The target was the bacterial addiction module toxin RelE: MPKWEQAKVYNSFRLLAEFGTLLGMPHARHIQGKLWELRPGGVRLLYFTFENSQFVILHGFRKQTNQTPRLEIEIALRRVQELEET

The starting antibody Fv, with heavy (HC) and light (LC) chains each numbered sequentially, was: VH: QVQLVQSGAEVKKPGASVKVSCKASGYTFTFYIINWVRQATGQGLEWMGGMAVNSGNTGYAQKFQGRVTMTTNTAISTAYMELSSLRSEDTAVYYCVRTSNIVIYGYGPPILDPWGQGTLVTVSS VL: QSVLTQPPSASGTPGQRVTISCSGSSSDFGRYYISWYQQLPGTAPKLLIYSNNKRPSGVPDRFSGSKSGTSASLAIGGLQSEDEADYYCAAWKIGRTIYLVFGGGTRLTVL

Predicted structure:
């Protein structure tokens, strides 16, 4: 990952840590249910939170289209289910 | 430098309460969780609870439910732990310790770093 | 709530490799992230290993961690006299509330 992309990912994490569930476009977008998306540059990071206590980065992928591919969402949702079954 | 500095040692009588402070510097206080961990003389580490500073959400160990309260004053980057109904068994060194509120699936570390220097609380009649 | 079990003591001679185990009794142990802490006498604990097997900057590479099934291990190669300390594993669980548990600790003696 190039240094400029690493910097954008780091900045997205800073914003998420600071603003929590208040973070919205252009930095974060709601996907479905508890699932959200951080949008640093050409990278997308699917995440969710447990009542704004912890933010879990579930899955990352590179943007290919303006819509989040279903397969990437399914990976993230499976990981949410695994975490909630504990 | 990232640092947690705690209030000084306390001597308390059984039945009293103690409130230990923990001042953070060198990082953004609201981005993290502050945990409290105690250690009686010659004993192991015992997690008491933690607080996500941005939301105020707390999690207390079952042993301390009803006796412990964790609060913050974000204006001065300071966390507090108050333990009530003190007993001689509560004599211990009390540590505050930081961890991240962002976790990466498959990677996600509970890094407890840094630790405060510790606060000795002695409960004696 | 999970219980982390460590042997109360371990020993070795200088230059040896020693391992310290950390066992979980919970079926969800595989979902926890394990860290290891060193506590020298009279000091606060210091992070040695995080995310099961990663070392922070400044920790010598003779310290290593692993996790498999319901067990985790800290290995110390090339044992030195200054490694005489108490060692704790800790588990952190992602969930609705903040959750952290320590093992009982292992006192390492260097003979």
């Amino acid at each position: 990952m190039p240094k400029w992309e690493q910097a954008k990912v780091y900045n997205s994490f800073r914003l998420l840590a600071e603003f929590g569930t208040l973070l919205g476009m252009p930095h974060a977008r709601h996907i479905q249910g508890k699932l959200w998306e951080l949008r640093p540059g050409g990278v997308r990071l699917l995440y969710f939170t447990f009542e704004n206590s912890q933010f879990v980065i579930l899955h990352g992928f590179r943007k290919q289209t303006n819509q989040t591919p279903r397969l990437e969402i399914e990976i993230a949702l499976r990981r949410v289910q695994e975490l909630e079954e504990t | 430098q990232v640092q947690l500095v705690q209030s000084g040692a306390e001597v308390k009588k059984p039945g009293a309460s103690v409130k230990v402070s923990c001042k953070a510097s060198g990082y953004t206080f609201t981005f993290y969780i502050i945990n409290w961990v105690r250690q009686a003389t010659g004993q192991g580490l015992e997690w008491m609870g933690g607080m996500a500073v941005n939301s105020g959400n707390t999690g207390y160990a079952q042993k301390f439910q009803g006796r412990v309260t964790m609060t913050t004053n974000t204006a001065i980057s300071t966390a507090y732990m108050e333990l009530s109904s003190l007993r001689s068994e509560d004599t211990a060194v009390y540590y505050c310790v930081r961890t991240s509120n962002i976790v990466i699936y498959g990677y996600g570390p509970p890094i407890l770093d840094p630790w405060g220097q510790g606060t000795l609380v002695t409960v004696s009649s | 709530q999970s219980v982390l079990t460590q042997p109360p003591s371990a020993s070795g001679t200088p230059g040896q490799r020693v391992t310290i185990s950390c066992s979980g009794s919970s079926s969800d142990f595989g979902r926890y992230y394990i860290s290891w802490y060193q506590q020298l006498p009279g000091t606060a604990p210091k992070l040695l290993i995080y995310s099961n097997n990663k070392r922070p900057s400044g920790v010598p590479d003779r310290f290593s961690g692993s996790k498999s099934g319901t067990s985790a291990s800290l290995a110390i190669g090339g044992l030195q006299s200054e490694d005489e300390a108490d060692y704790y594993c800790a588990a952190w669980k992602i969930g609705r509330t903040i959750y952290l548990v320590f093992g009982g600790g292992t006192r390492l003696t260097v003979l």

Every structure and binding outcome here came from prediction, and none was measured.

The first round combined HC N57H and Y105K with LC G95N and T97V. HC N57 had hydrogen-bonded to target E51 and S53, while both LC residues only grazed the target. HC Y105, in CDR-H3, had paired its backbone with target I57, lain against L58, R79 and L83, and hydrogen-bonded to E82. With these replacements, the binder was expected to bind less tightly, and they were dropped. The lysine formed a salt bridge with E82, but HC S55 lost its bond to target N52. No single cause could be assigned.

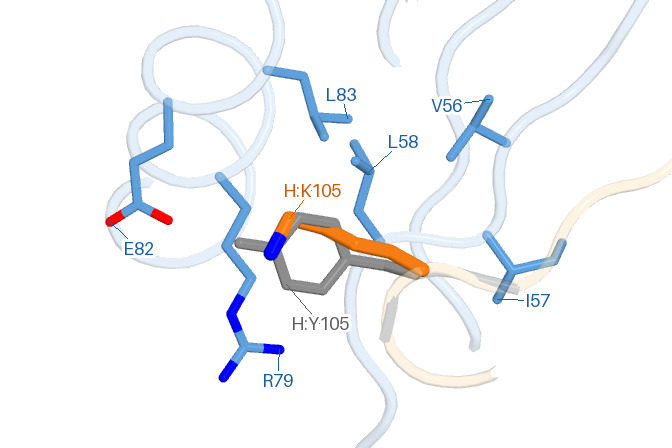
HC Y105K beside target L58, R79, E82 and L83, with the old side chain gray, the new one orange and the target blue. The close-ups each come from a single predicted structure, whose polar contacts are dashed; the text goes by what most predictions agree on, which may be fewer bonds.

The second round tried HC F31L, N54M, S55F and N57F. HC F31 had rested on target R14, A17 and E18, and the other three, in CDR-H2, had hydrogen-bonded to A17, N52, E51 and S53. The prediction was a much worse binder, and the starting sequence remained the working design. No reliable pose emerged, perhaps because the hydrophobic newcomers could not supply those side-chain hydrogen bonds.

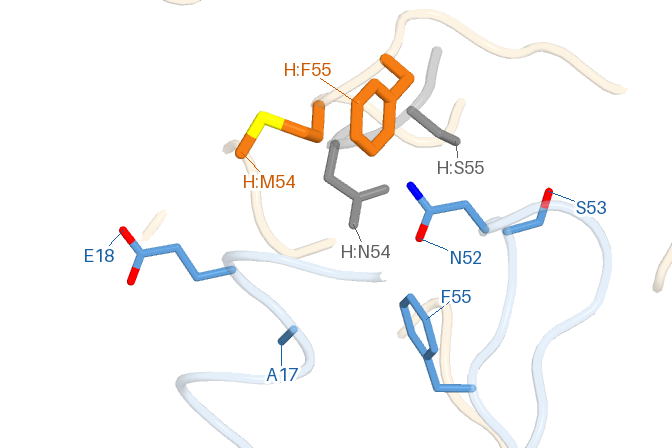
HC S55F and N54M, overlaid on the earlier pose, near target A17, E18, N52 and S53.

The third round made HC F31T alone, replacing the CDR-H1 ring that lay against target R14, A17 and E18. Compared with the working design, it produced tighter predicted binding and was kept. Threonine still touched A17 and E18 but no longer reached R14. A small polar side chain may have suited this partly charged helix surface better than a bulky ring.

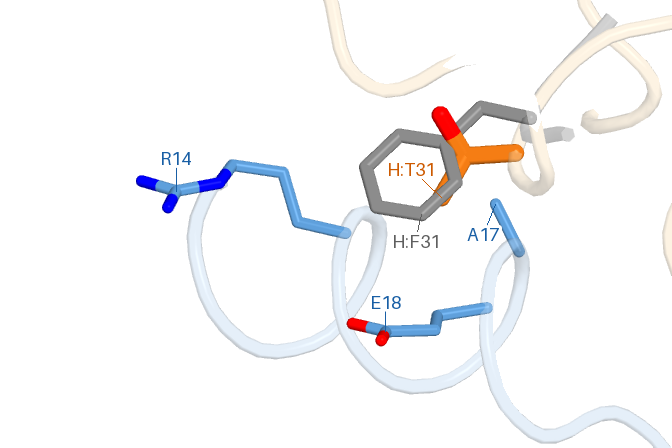
HC F31T beside target R14, A17 and E18.

The fourth round brought HC T30N, S55P, I104T and Y105F. HC T30 had skimmed target A17 and E18, HC S55 had bonded to N52, HC I104 had nestled against F13 and I57, and HC Y105 had bonded to E82. This variant was predicted to bind far less strongly and was discarded. It found no dependable pose. Losing hydrophobic surface at HC 104 and the hydroxyl at HC 105 could both have contributed.

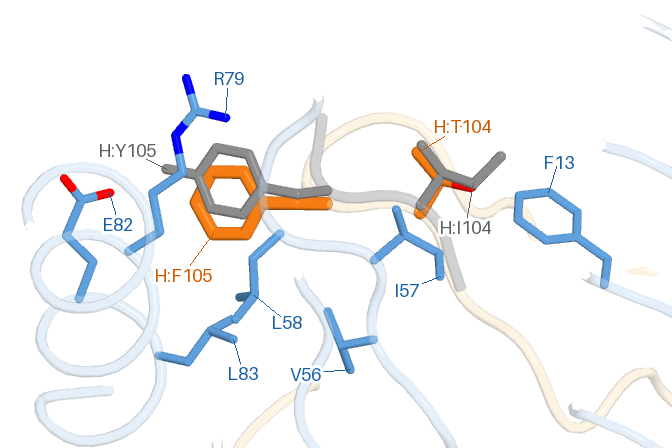
HC Y105F and I104T near target F13, I57, R79 and E82.

The fifth round tested HC T30I, N101F, I104L and Y105H. Alongside the contacts just described for HC 30, 104 and 105, HC N101 had touched target A17 and paired backbones with F55. With this set, the binder was expected to bind much less tightly, so the working design stood. The model could not place it confidently. Reshaping several residues along the CDR-H3 stretch that paired with the target strand may have spoiled the fit.

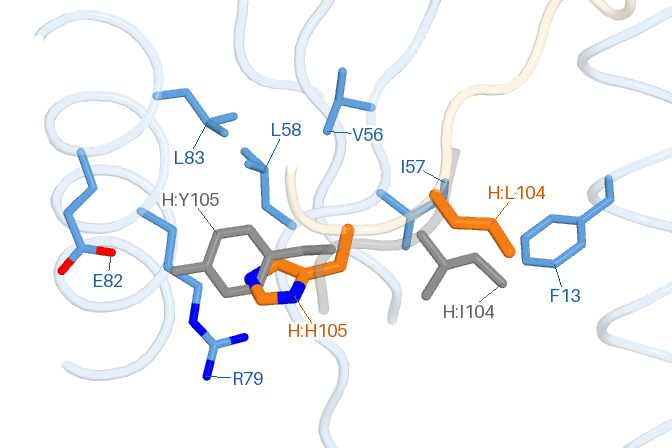
HC Y105H and I104L near target F13, I57, R79 and E82.

The sixth round joined HC N101P to LC D28N, W92L and G95S. HC N101 had contacted target A17 and F55, LC D28 had no lasting contact, and LC W92 and G95 had only brushed the target. The prediction was a better binder, and all four were carried forward. Proline retained the A17 contact and the backbone bond to F55, while LC N28 reached target E85 and T86. Proline may have stiffened the loop, and removing a negative charge may have eased the approach to E85, but neither effect was isolated.

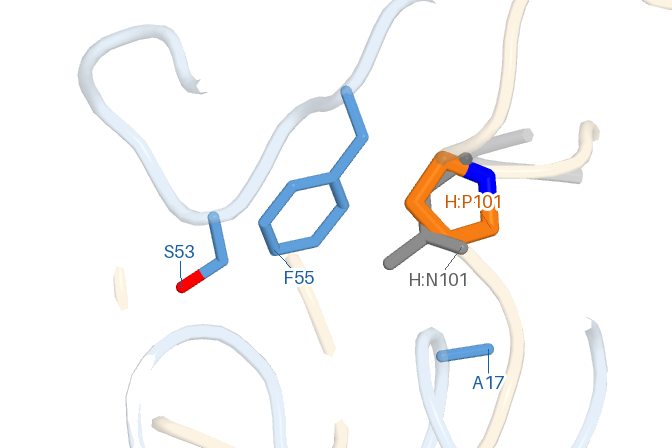
HC N101P beside target A17, S53 and F55.

The seventh round introduced HC I33G, S55R and G59S with LC S95K. HC I33 had leaned on target Q54, HC S55 had bonded to S53, and the other two had made glancing contacts. Against the working design, these produced far looser predicted binding and were rejected. The arginine bonded to target T21 and S53, but HC G33 left Q54, HC T31 left A17, and LC R96 lost a salt bridge with target E51. Those losses plausibly outweighed the gain.

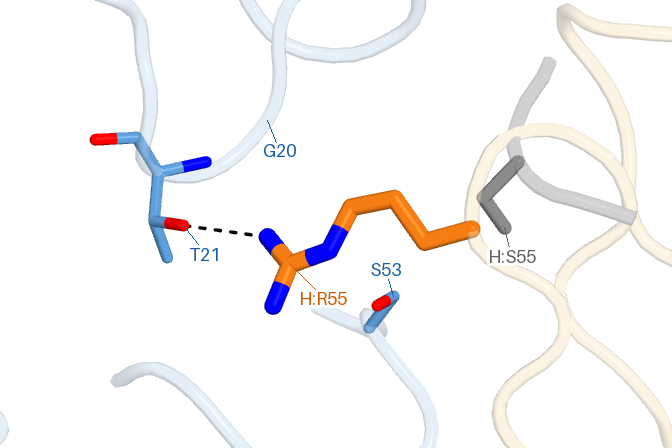
HC S55R near target G20, T21 and S53.

The eighth round made HC V103M, I104F and Y105Q with LC R31H. The HC trio had run along target F55, V56 and I57, and LC R31 had formed a salt bridge with target E85. The variant was predicted to bind much less strongly and was set aside. No trustworthy pose was found. Valine and isoleucine branch close to the backbone and favor an extended strand, so replacing both may have weakened the pairing.

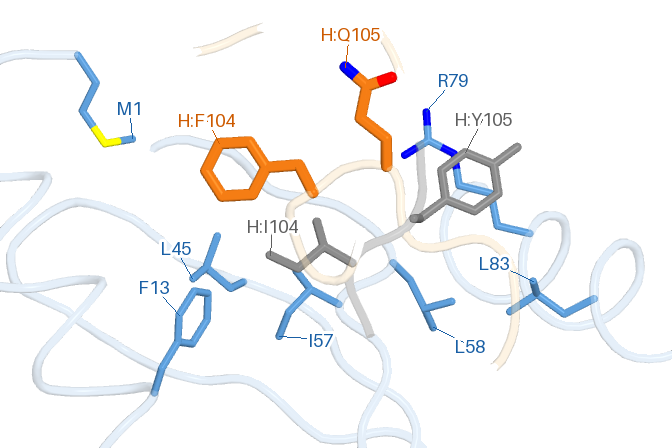
HC Y105Q and I104F near target F13, I57, L58 and R79.

The ninth round tested only HC Y105R, where tyrosine had covered target L58, R79 and L83 and bonded to E82. With arginine, the binder was expected to bind less tightly, so tyrosine stayed. Arginine gained a salt bridge with E82, but lost L58 and L83 and set its positive charge beside R79. The site seemed to favor an uncharged ring that could both pack and hydrogen-bond, consistent with the earlier lysine result.

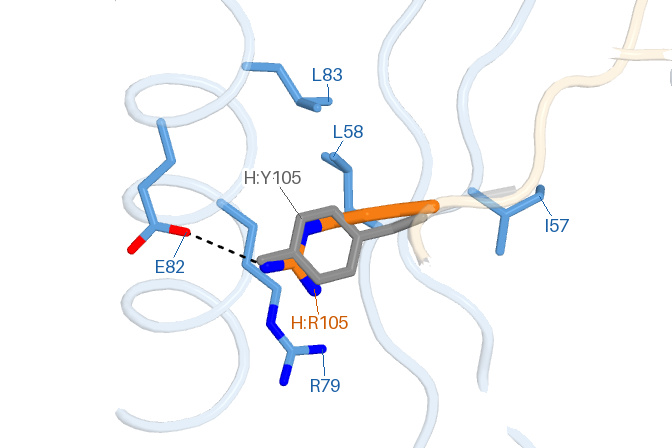
HC Y105R among target L58, R79, E82 and L83.

The tenth round combined HC A52S and V103I with LC T97R and L100W. HC V103 had paired with target F55 and I57 and touched V56. HC A52 and LC T97 had made only faint contact, and LC L100 nothing steady. The prediction was a better binder, which became the working design. HC S52 gained a backbone hydrogen bond with target N52, and HC I103 preserved the strand pairing with a slightly larger side chain at V56. Either might have helped, whereas the LC replacements added no contacts.

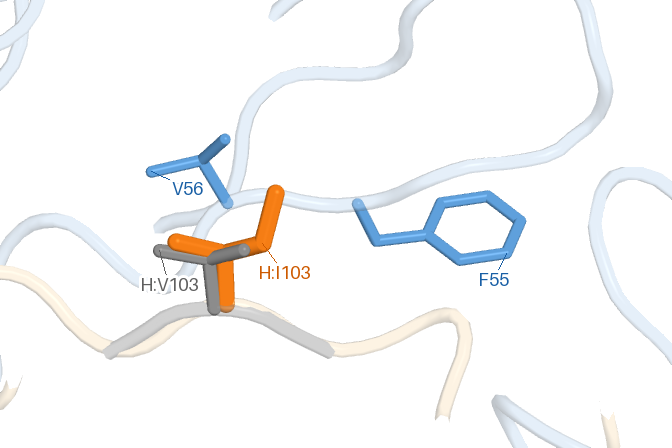
HC V103I beside target F55 and V56.

The eleventh round tried HC I33W, S55A, G59N and I103V. The old residues had, respectively, rested on target Q54, bonded to S53, grazed N52 and run along V56. Relative to the working design, the set produced much looser predicted binding and was dropped. Valine kept the strand contacts, so the vanished Q54 packing and S53 bond were likelier causes.

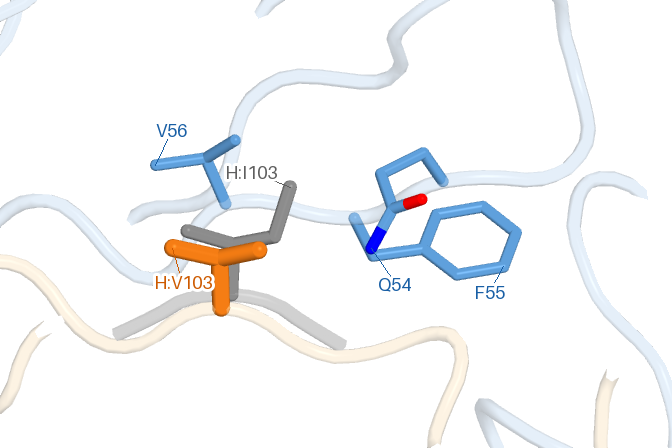
HC I103V beside target Q54, F55 and V56.

The twelfth round paired HC S52I and Y105D with LC I94Y and I98F. HC S52 had bonded to target N52, and HC Y105 had sat near E82. Both CDR-L3 isoleucines had pressed on target F50, with LC I94 also contacting L83 and E85. This variant was predicted to bind far less strongly and was not kept. Its pose was unresolved. Aspartate could have repelled E82, and the new rings could have crowded F50.

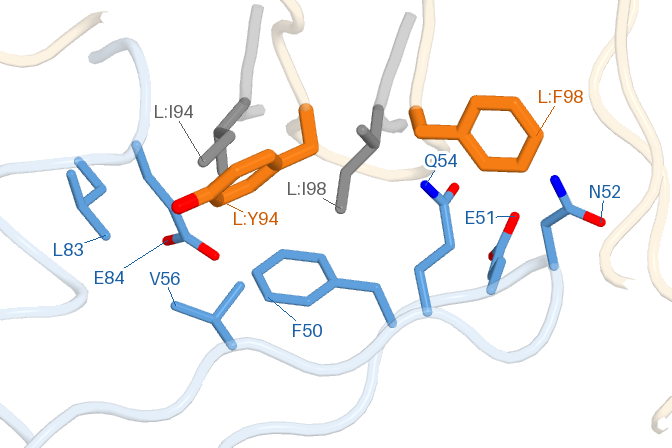
LC I94Y and I98F, overlaid on the earlier pose, near target F50, Q54 and L83.

The thirteenth round made HC I33L, S55V and N57D with LC R31K. HC I33 had touched target Q54, HC S55 and N57 had bonded to S53, and LC R31 to the E82 backbone. With these replacements, the binder was expected to bind about as tightly, and the working design was unchanged. Leucine and aspartate preserved their predecessors' contacts, while valine and lysine gave up the hydrogen bonds, which therefore seemed dispensable here.

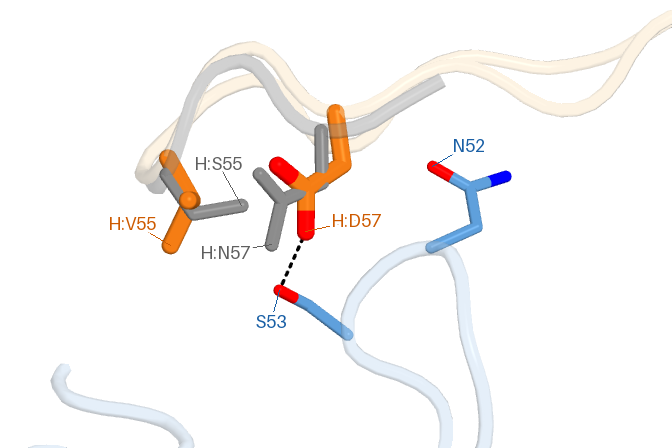
HC N57D and S55V beside target N52 and S53.

The fourteenth round tested HC N57G, removing a side chain that had touched target N52 and bonded to S53. The change was predicted to be roughly neutral and was not adopted. Glycine merely brushed N52, suggesting that those contacts had contributed little. Polar bonds at an interface often just replace bonds to water.

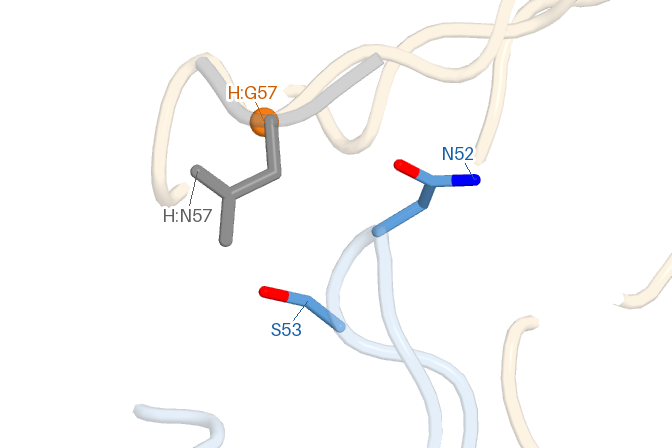
HC N57G beside target N52 and S53.

The fifteenth round brought HC I103V and Y105G with LC I94G and R97E. HC I103 had touched target V56, HC Y105 and LC I94 had both lain against L83, and LC R97 had skimmed E51. Compared with the working design, they produced far looser predicted binding and were discarded. No convincing pose remained. The glycines probably stripped away packing around L83 and made both loops more flexible.

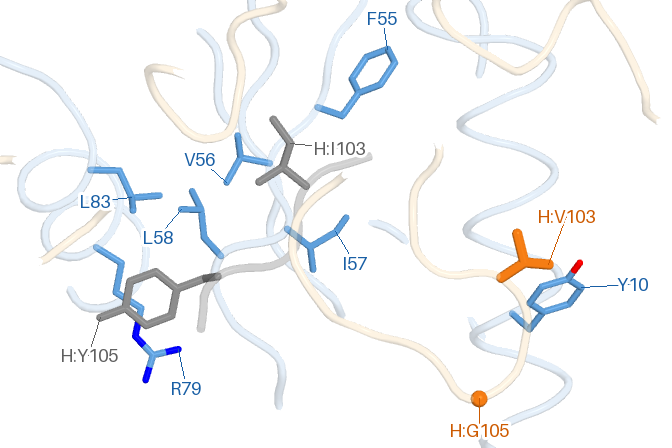
HC Y105G and I103V, overlaid on the earlier pose, near target V56, L58, R79 and L83.

The sixteenth round tried HC I33N, N54W, S55H and P101Y. HC I33 had contacted target Q54, HC N54 the backbone of A17 and E18, HC S55 the neighboring loop's S53, and HC P101 both A17 and F55. The variant was predicted to bind much less strongly and was rejected. It could not be positioned reliably, possibly because large rings did not fit where compact residues had approached the target closely.

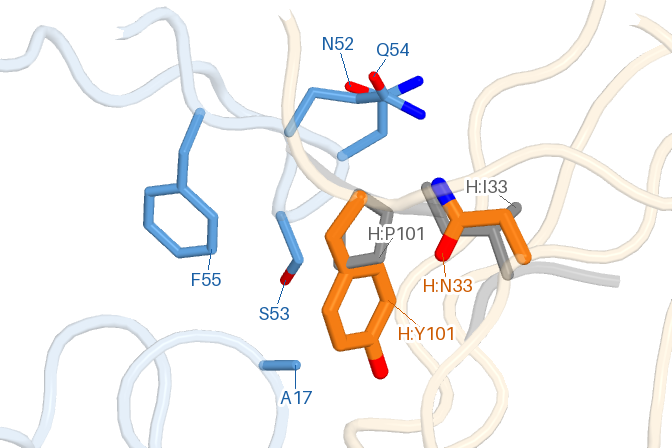
HC P101Y and I33N near target A17, Q54 and F55.

The seventeenth round made HC P101S alone, where proline had rested on target A17 and shared a backbone bond with F55. With serine, the binder was expected to bind less tightly, so proline stayed. The backbone bond survived but the A17 contact did not, suggesting that proline offered useful packing and perhaps rigidity.

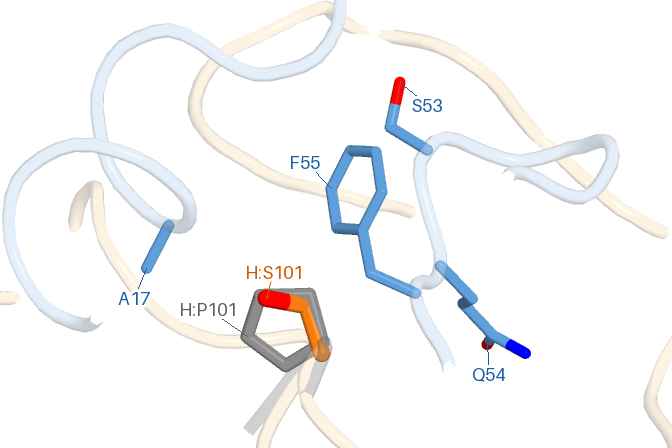
HC P101S near target A17 and F55.

The best design was thus the one from the tenth round, carrying HC F31T, A52S, N101P and V103I with LC D28N, W92L, G95S, T97R and L100W. It had a confidently modelled interface and was predicted to bind far better than the start.

Its sequence was: VH: QVQLVQSGAEVKKPGASVKVSCKASGYTFTTYIINWVRQATGQGLEWMGGMSVNSGNTGYAQKFQGRVTMTTNTAISTAYMELSSLRSEDTAVYYCVRTSPIIIYGYGPPILDPWGQGTLVTVSS VL: QSVLTQPPSASGTPGQRVTISCSGSSSNFGRYYISWYQQLPGTAPKLLIYSNNKRPSGVPDRFSGSKSGTSASLAIGGLQSEDEADYYCAALKISRRIYWVFGGGTRLTVL

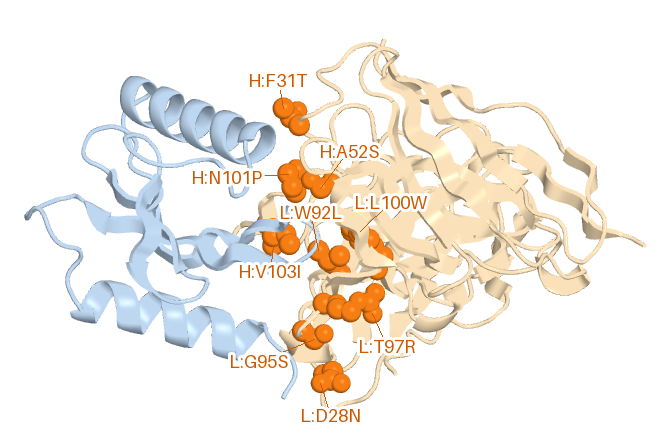
The final complex, with the target pale blue, the binder pale orange and the side chains that differ from the start as orange spheres.

Overall, the predictions favored a CDR-H3 that paired its backbone with the target strand at F55 and I57. They preferred proline at HC 101 against target A17, and an uncharged tyrosine at HC 105 spanning target L58, R79, E82 and L83. Between these, branched hydrophobic residues at HC 102 to 104 covered target F13, L16, V56 and I57, although none was varied alone. LC I94 and I98 supplied similar packing on target F50.

Around that core, the predictions favored a small threonine at HC 31 and tolerated aspartate or glycine at HC 57. Stronger predicted binders also kept an aliphatic residue at HC 33 against target Q54 and asparagine at HC 54. They disfavored a charge at HC 105, even one that made a salt bridge. With less certainty, since the replacements came in groups, they also disfavored large rings at HC 54 and 101, and glycine in place of the packing side chains at HC 33, HC 105 and LC 94.